Client: What is the target, and how does the starting design sit on it?

Consultant: The target is a cyanophage baseplate Pam3 plug gp18 domain-containing protein from Enterobacterales, possibly just one domain of it. All structures and binding effects here are computed, not measured.

Client: The target sequence is: MLSINEIPLSADNQQFSIAIAGASYKMAVSWRDPVWCLDLFRDDSTPLALALPLVSGADLLAQHIYLNLGFALVVGTDIVGQENPTKTDLGITSHLYVVTE

The starting nanobody, numbered sequentially along its chain, is: QVQLQESGGGLVQPGGSLRLSCAASGSISGLISMGWYRQTPGNQRELVATITSNGITTYADSLKGRFTISRENAENTVYLQMNSLKPEDTAIYYCKYLRLDSLGRLEDYWGQGTQVTVSS

The two are predicted to dock like this:
């Protein structure tokens, strides 16, 4: 059974800690024109995946399955025809989801 | 495959109310969100409201609290309560179902639409 939850974001550069499936992580989200990017760290700041572009369609961590993290990160946009979050709509009409088993 | 059936559209006078419903069936696992969109002739479908699987709602700014989206998890049904209807709300209203497939890909499914006409 999949559990799917939105990670609340704002249209600002931000850093935060998040618990996913019983483990703690850190995320940094920053605008790197023309896309938003996400950096993922363990709680101790060990980097796991850096500069993941927030693009819609598939798991952002698809190239990082070897890490055995046990979750996926997926981006969706509410506006028809829009592929990626814009600089101003992140967390408003564009969304980051975490998917766990 | 997800199939969506909208209902509740019709003709209503300005100031009136309608409640749209959309029932999802088929391969309905992996739900991310359901939503309502509307379309007038010559224009693209525009966002009305969405609700996530865990109940977070988003509304188009122009609706100013006149519309409320809600969802019945056990029935896989989403509703749109539309109050204080105006002639500019006249459109075909479409339900959208957004899911994650078993390969980790986003899939959009759309209903056939239900006509809402606001006219005296």
């Amino acid at each position: 059974m999949l559990s799917i939850n939105e990670i609340p974001l704002s249209a600002d550069n931000q850093q935060f800690s998040i618990a996913i499936a019983g483990a703690s992580y850190k995320m940094a989200v920053s605008w790197r024109d023309p896309v938003w990017c996400l950096d993922l760290f363990r709680d101790d700041s060990t980097p796991l995946a850096l500069a993941l572009p927030l693009v819609s369609g598939a798991d952002l961590l698809a190239q990082h399955i070897y890490l055995n993290l046990g979750f996926a990160l997926v981006v969706g946009t509410d506006i028809v025809g829009q592929e990626n979050p814009t600089k101003t709509d992140l967390g408003i009409t564009s969304h980051l989801y975490v998917v766990t088993e | 495959q997800v199939q969506l059936q909208e209902s509740g559209g019709g003709l209503v006078q300005p100031g009136g109310s309608l409640r749209l419903s959309c029932a999802a069936s088929g391969s309905i696992s992996g739900l991310i969100s359901m939503g309502w969109y509307r379309q007038t002739p010559g224009n693209q479908r525009e966002l009305v409201a969405t609700i996530t699987s865990n109940g977070i709602t988003t509304y188009a700014d122009s609706l100013k609290g006149r519309f409320t989206i809600s969802r019945e998890n056990a029935e896989n049904t989403v509703y749109l309560q539309m109050n204080s209807l105006k002639p500019e709300d006249t459109a075909i209203y479409y339900c959208k179902y957004l899911r994650l497939d078993s390969l980790g890909r986003l899939e959009d499914y759309w209903g056939q639409g239900t006509q809402v006409t606001v006219s005296s």

Consultant: The nanobody's Ile32, Leu100 and Leu106 cover a hydrophobic patch formed by the target's Ile4, Val74, Tyr97 and Val99. CDR2 hydrogen-bonds to target Ile4 and Asn5, while framework residues Tyr37, Leu47 and Trp110 meet the target loop from Asp78 to Val80. Each trial mutates the nanobody and is compared with the parent, the best design so far.

Client: The first trial is L31F, in CDR1, where the leucine only grazes target Ile4.

Consultant: It is predicted to boost binding, so Phe31 is carried forward. The ring also just grazes Ile4, leaving the gain unexplained.

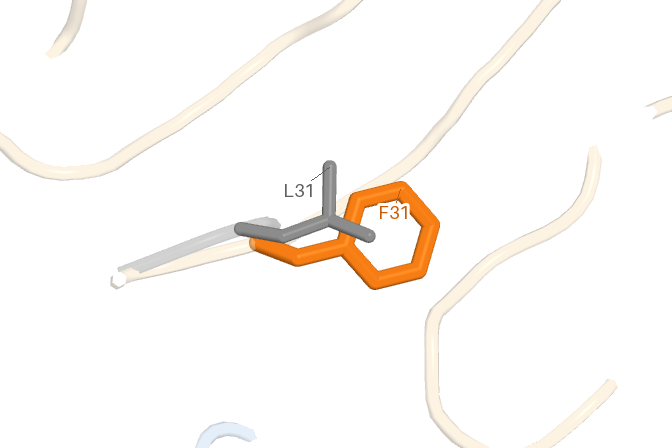
L31F, with no target residue near enough to draw; close-ups show old side chains in gray, new ones in orange and target residues in blue. Each close-up shows one of several predicted models, with close polar atoms joined by dashes; only those that persist from model to model count as bonds in the text.

Client: What about I32V/L106K? Ile32 rests on target Ile4 and Tyr97. Leu106, in CDR3, lies against target Gly57 and Val74, with a backbone hydrogen bond to Gly57.

Consultant: Computed binding drops sharply, and no reliable complex emerges. Valine may leave a gap, and lysine brings charge to a nonpolar surface, but their effects can't be separated.

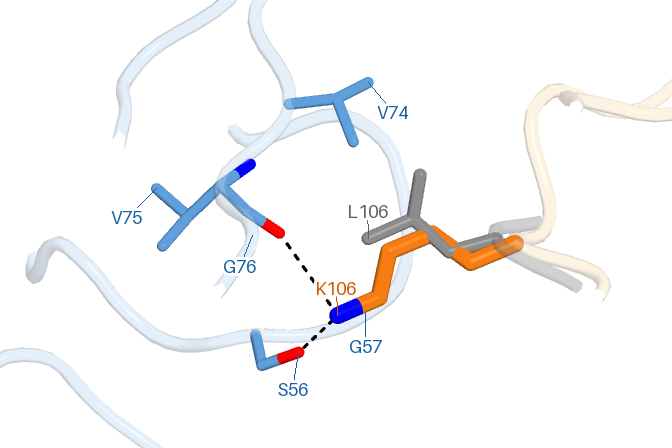
L106K beside target Gly57, Val74, Val75 and Gly76.

Client: And N54Y? This CDR2 asparagine sits against target Asn5 in the parent.

Consultant: Predicted binding is much weaker, with the nanobody's placement uncertain. A rigid ring may fit poorly against this strand.

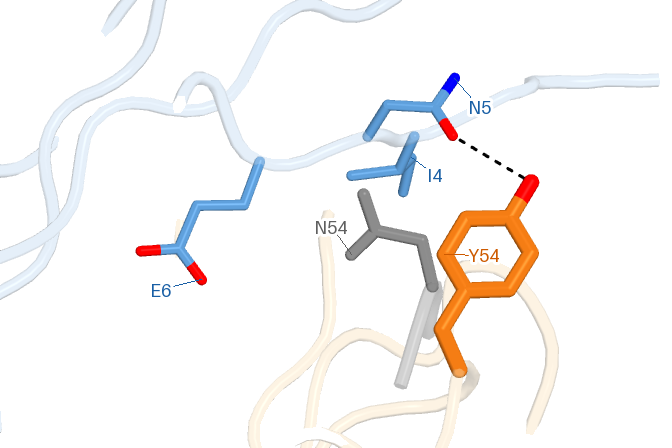
N54Y near target Ile4, Asn5 and Glu6.

Client: How does L106N do, replacing the leucine on target Gly57 and Val74?

Consultant: It scores far below the parent, again without a dependable binding mode. A short, polar amide probably covers Val74 poorly.

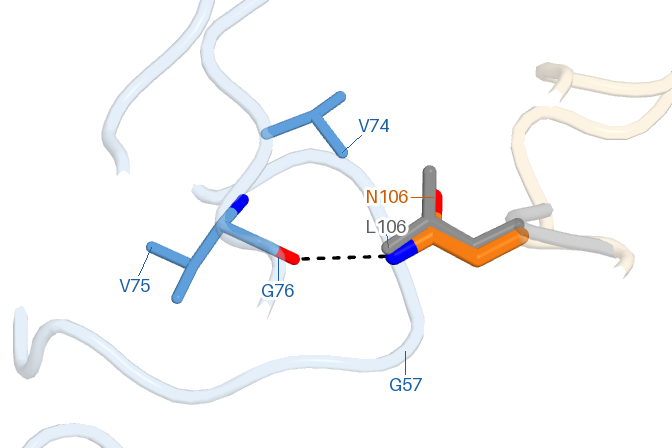
L106N with target Gly57, Val74, Val75 and Gly76.

Client: Next is F31H/L100M. Phe31 skims target Ile4, while Leu100 in CDR3 touches Ile4, Val74 and Val99.

Consultant: Computed binding goes down. His31 remains peripheral, and Met100 keeps both valines but loses Ile4. That loss may matter, though either mutation could be responsible.

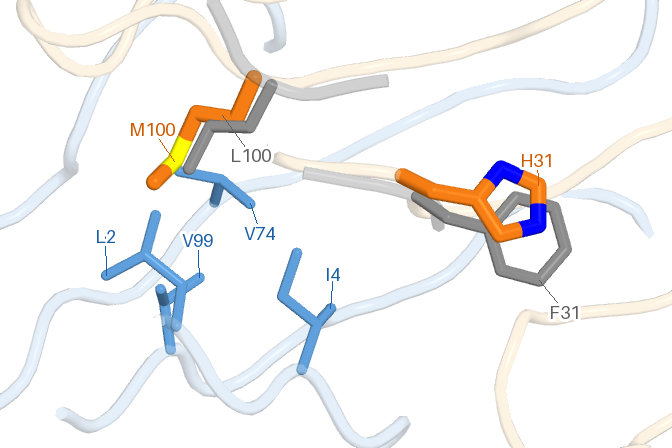
F31H/L100M with target Leu2, Ile4, Val74 and Val99.

Client: What does T50N do? That CDR2 threonine hardly reaches target Asp78.

Consultant: It is predicted to diminish binding. Asn50 brushes Asp78 and His95 without hydrogen-bonding, so it may be a polar group left without a partner.

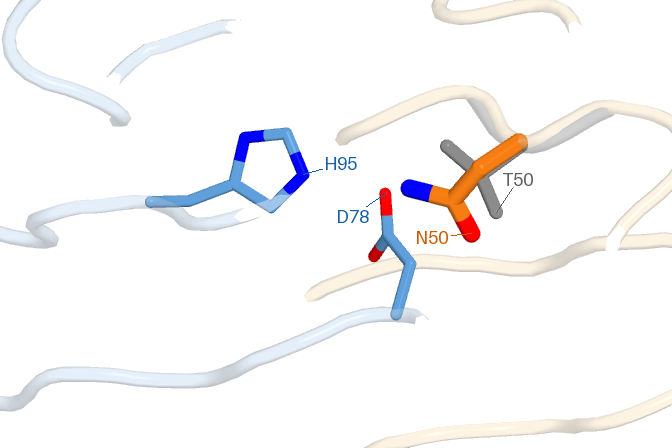
T50N near target Asp78 and His95.

Client: And L98R, in CDR3, where the leucine has only glancing contact with target Tyr97?

Consultant: Computed binding goes up greatly, and Arg98 joins the parent. It hydrogen-bonds to the target's Thr77 backbone and to Tyr97, while CDR2 gains contacts with target Glu6 and Pro8. Arginine's length probably reaches polar partners that leucine cannot use, and the nearby Asp78 may favor its charge.

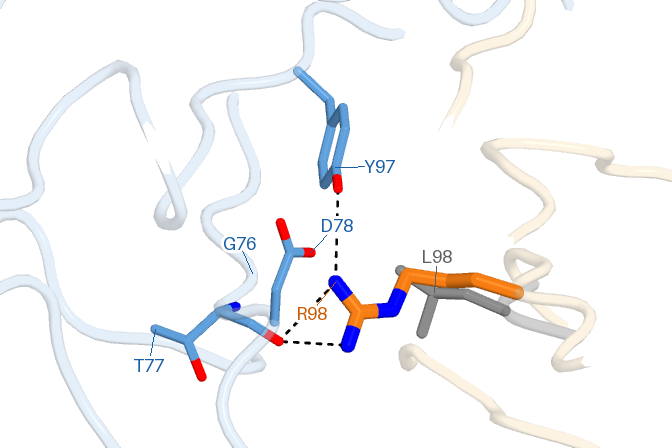
L98R among target Gly76, Thr77, Asp78 and Tyr97.

Client: What about T52N/G104Y? Thr52 in CDR2 leans on target Glu6, and Gly104 in CDR3 now just skirts target Gly57.

Consultant: The pair scores above the parent, and both are kept. Asn52 hydrogen-bonds to Glu6, and Tyr104 covers target Leu2, Ala72 and Val99. The nanobody's Asn54 also trades packing for a hydrogen bond to target Asn5. Better polar pairing and wider hydrophobic cover could each contribute.

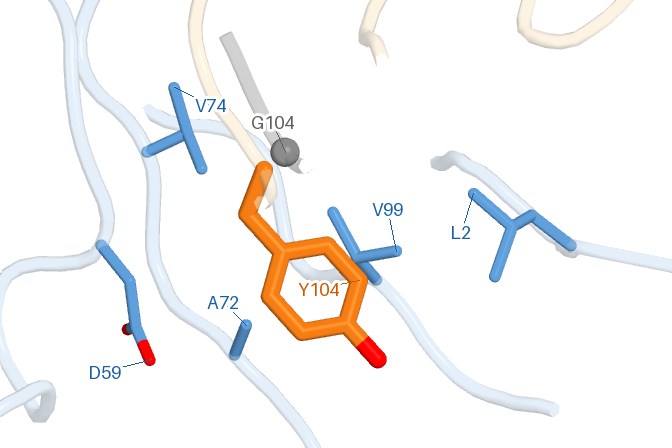
G104Y with target Leu2, Asp59, Ala72, Val74 and Val99.

Client: Then comes T50K/Y104L, changing the threonine near target Asp78 and the tyrosine over Leu2, Ala72 and Val99.

Consultant: Predicted binding is far weaker. Lys50 forms a salt bridge with target Asp78 and a hydrogen bond to His95, but Leu104 makes only faint contacts. The nanobody also loses hydrogen bonds to target Glu6 and its framework contact with Ile79, suggesting a disturbed fit.

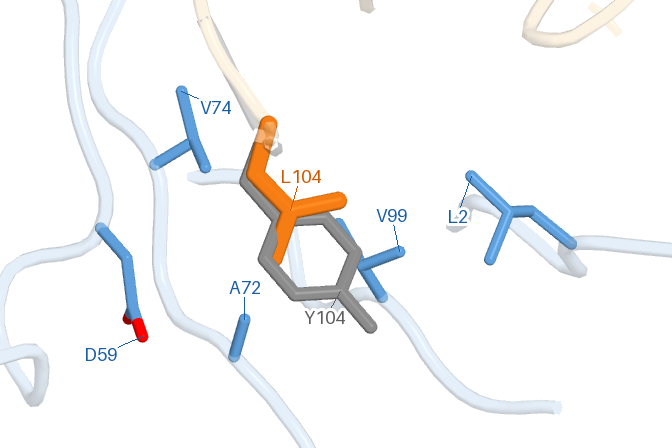
Y104L with target Leu2, Asp59, Ala72, Val74 and Val99.

Client: How about L106H, at the leucine touching target Gly57 and Val74?

Consultant: Computed binding is essentially unchanged, so the parent stays. His106 gives up Gly57 but lies along target Val74 to Gly76 and hydrogen-bonds to the Val75 backbone. Its ring may supply cover that asparagine cannot, so polarity alone need not be a problem here.

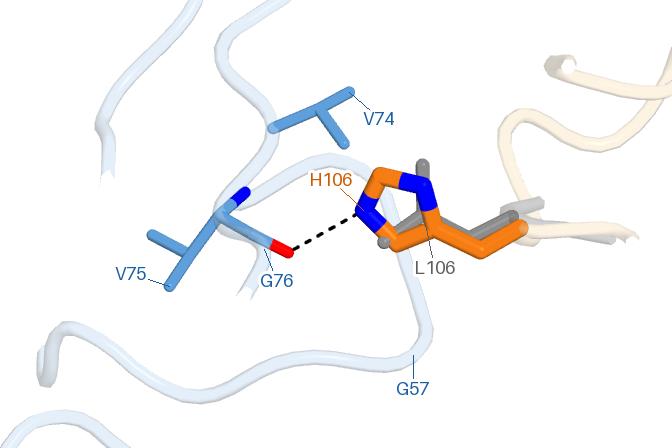
L106H beside target Gly57, Val74, Val75 and Gly76.

Client: And N52L, where the asparagine hydrogen-bonds to target Glu6?

Consultant: It scores below the parent. Leu52 touches target Glu6 and Tyr97 but cannot make that bond, and Asn54 loses its own bond to the Glu6 backbone. This spot seems to prefer a polar partner.

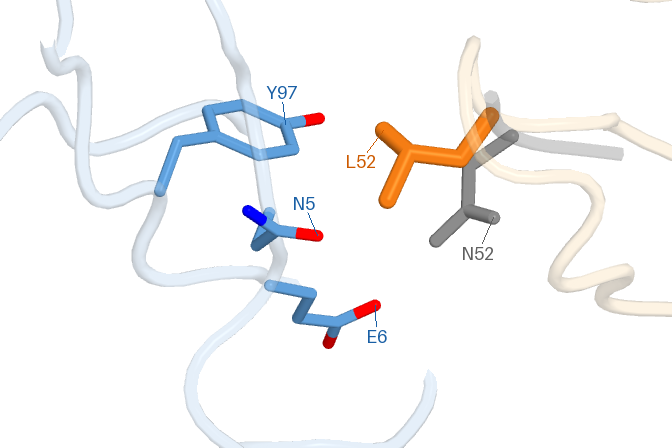
N52L near target Asn5, Glu6 and Tyr97.

Client: What happens with L100V? The leucine spans target Ile4, Val74 and Val99.

Consultant: Predicted binding holds about level, and Leu100 stays. Valine keeps Ile4 and Val99. Three CDR2 hydrogen bonds disappear, while Arg98 gains a salt bridge to target Asp78, which may compensate.

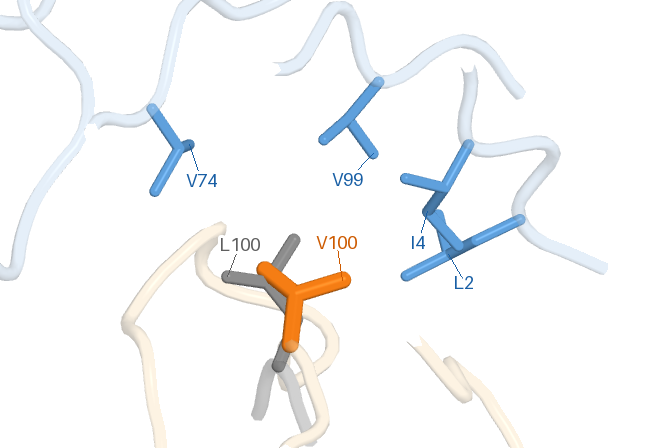
L100V with target Leu2, Ile4, Val74 and Val99.

Client: And Y104V, replacing the ring over target Leu2, Ala72 and Val99?

Consultant: It scores on a par with the parent, which is retained. Val104 touches only Val99, and the same exchange of CDR2 bonds for a salt bridge appears. The large ring therefore seems dispensable.

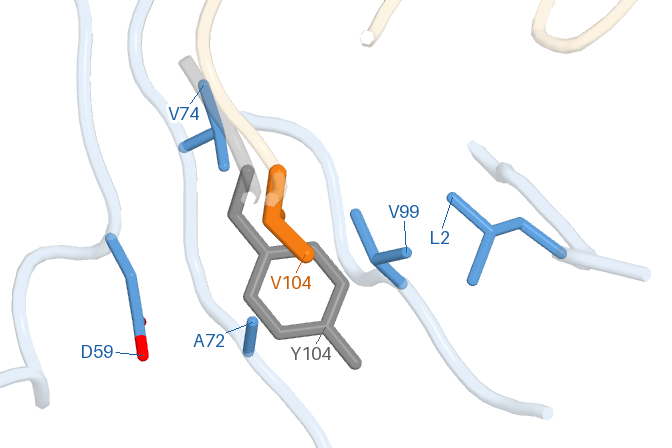
Y104V with target Leu2, Asp59, Ala72, Val74 and Val99.

Client: What about T50K alone, at the threonine just within reach of target Asp78?

Consultant: This mutation is predicted to diminish binding, though less than when paired with Y104L. Lysine again bonds to target Asp78 and His95, while contacts with Ile79, Glu6 and the Ile4 backbone are lost. The salt bridge apparently costs more in overall fit than it returns.

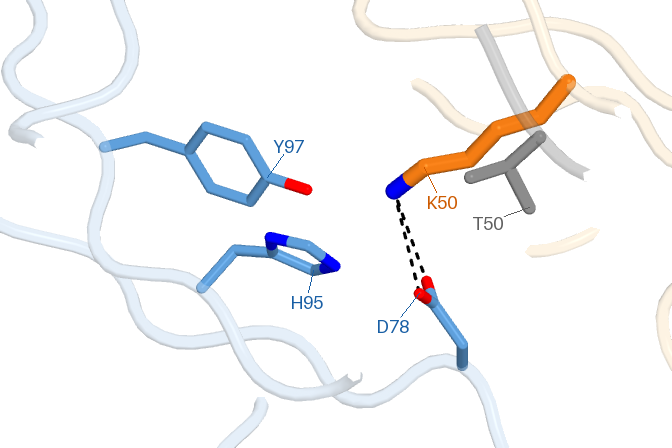
T50K near target Asp78, His95 and Tyr97.

Client: Next is F31M/I56H. Phe31 lightly touches target Ile4, and Ile56 in CDR2 lightly touches Glu6.

Consultant: Computed binding hardly moves, and neither is adopted. Both replacements stay at the fringe, which probably explains the tolerance.

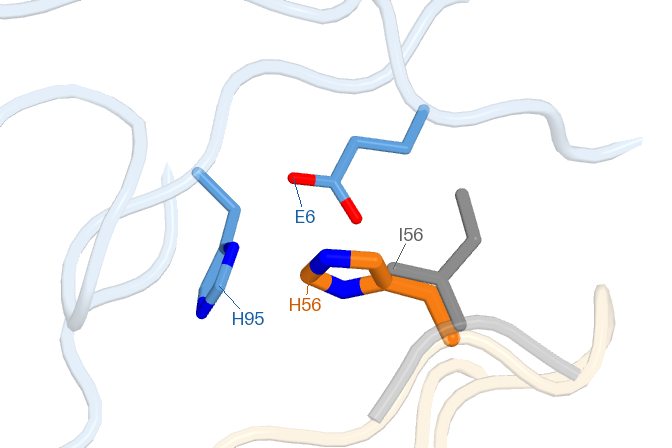
I56H near target Glu6 and His95.

Client: And N54R? The asparagine hydrogen-bonds to target Asn5 and the Glu6 backbone.

Consultant: Predicted binding is about the same, so Asn54 remains. Arg54 keeps the bond to Asn5, and Arg98 gains the salt bridge to target Asp78, though other CDR2 contacts lapse. Flexibility may let arginine fit where tyrosine, in an earlier parent, seemingly does not.

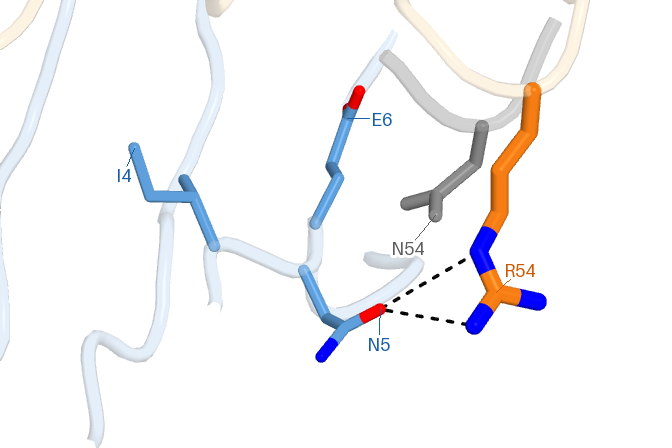
N54R beside target Ile4, Asn5 and Glu6.

Client: Which design is best overall?

Consultant: It carries L31F/T52N/L98R/G104Y and scores far above the start, with a confidently predicted interface. Its sequence is: QVQLQESGGGLVQPGGSLRLSCAASGSISGFISMGWYRQTPGNQRELVATINSNGITTYADSLKGRFTISRENAENTVYLQMNSLKPEDTAIYYCKYRRLDSLYRLEDYWGQGTQVTVSS

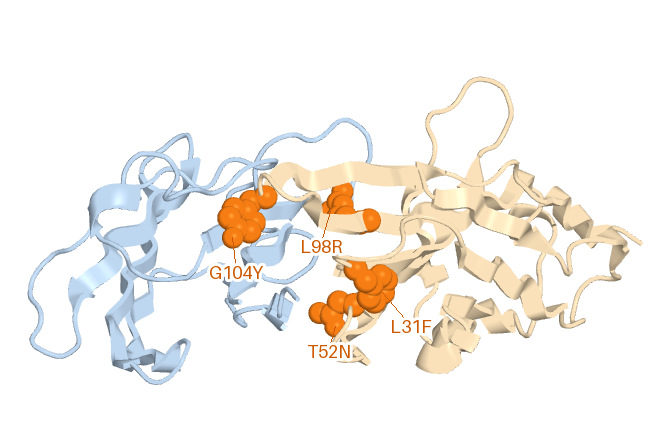
The whole final complex, target in pale blue and nanobody in pale orange, with side chains that differ from the start as orange spheres.

Client: So what does this target want from a binder?

Consultant: The predictions favor hydrophobic cover over target Ile4, Val74, Tyr97 and Val99, flanked by hydrogen bonds. On the nanobody, that means Ile32, leucine or valine at 100, leucine or histidine at 106, and tyrosine or valine at 104. Arg98, reaching the target's Thr77 backbone, brings the largest predicted gain. Along target Ile4 to Glu6, the preference is for polar partners: Asn52, Ser53, and asparagine or arginine at 54. Framework Tyr37, Leu47 and Trp110 hold the target's Asp78 loop, though no trial varies them.

The predictions disfavor asparagine or lysine in place of Thr50, leucine at 52, tyrosine at 54 and asparagine at 106. The pairs I32V/L106K and F31H/L100M are also best avoided, although neither result can be pinned on one mutation.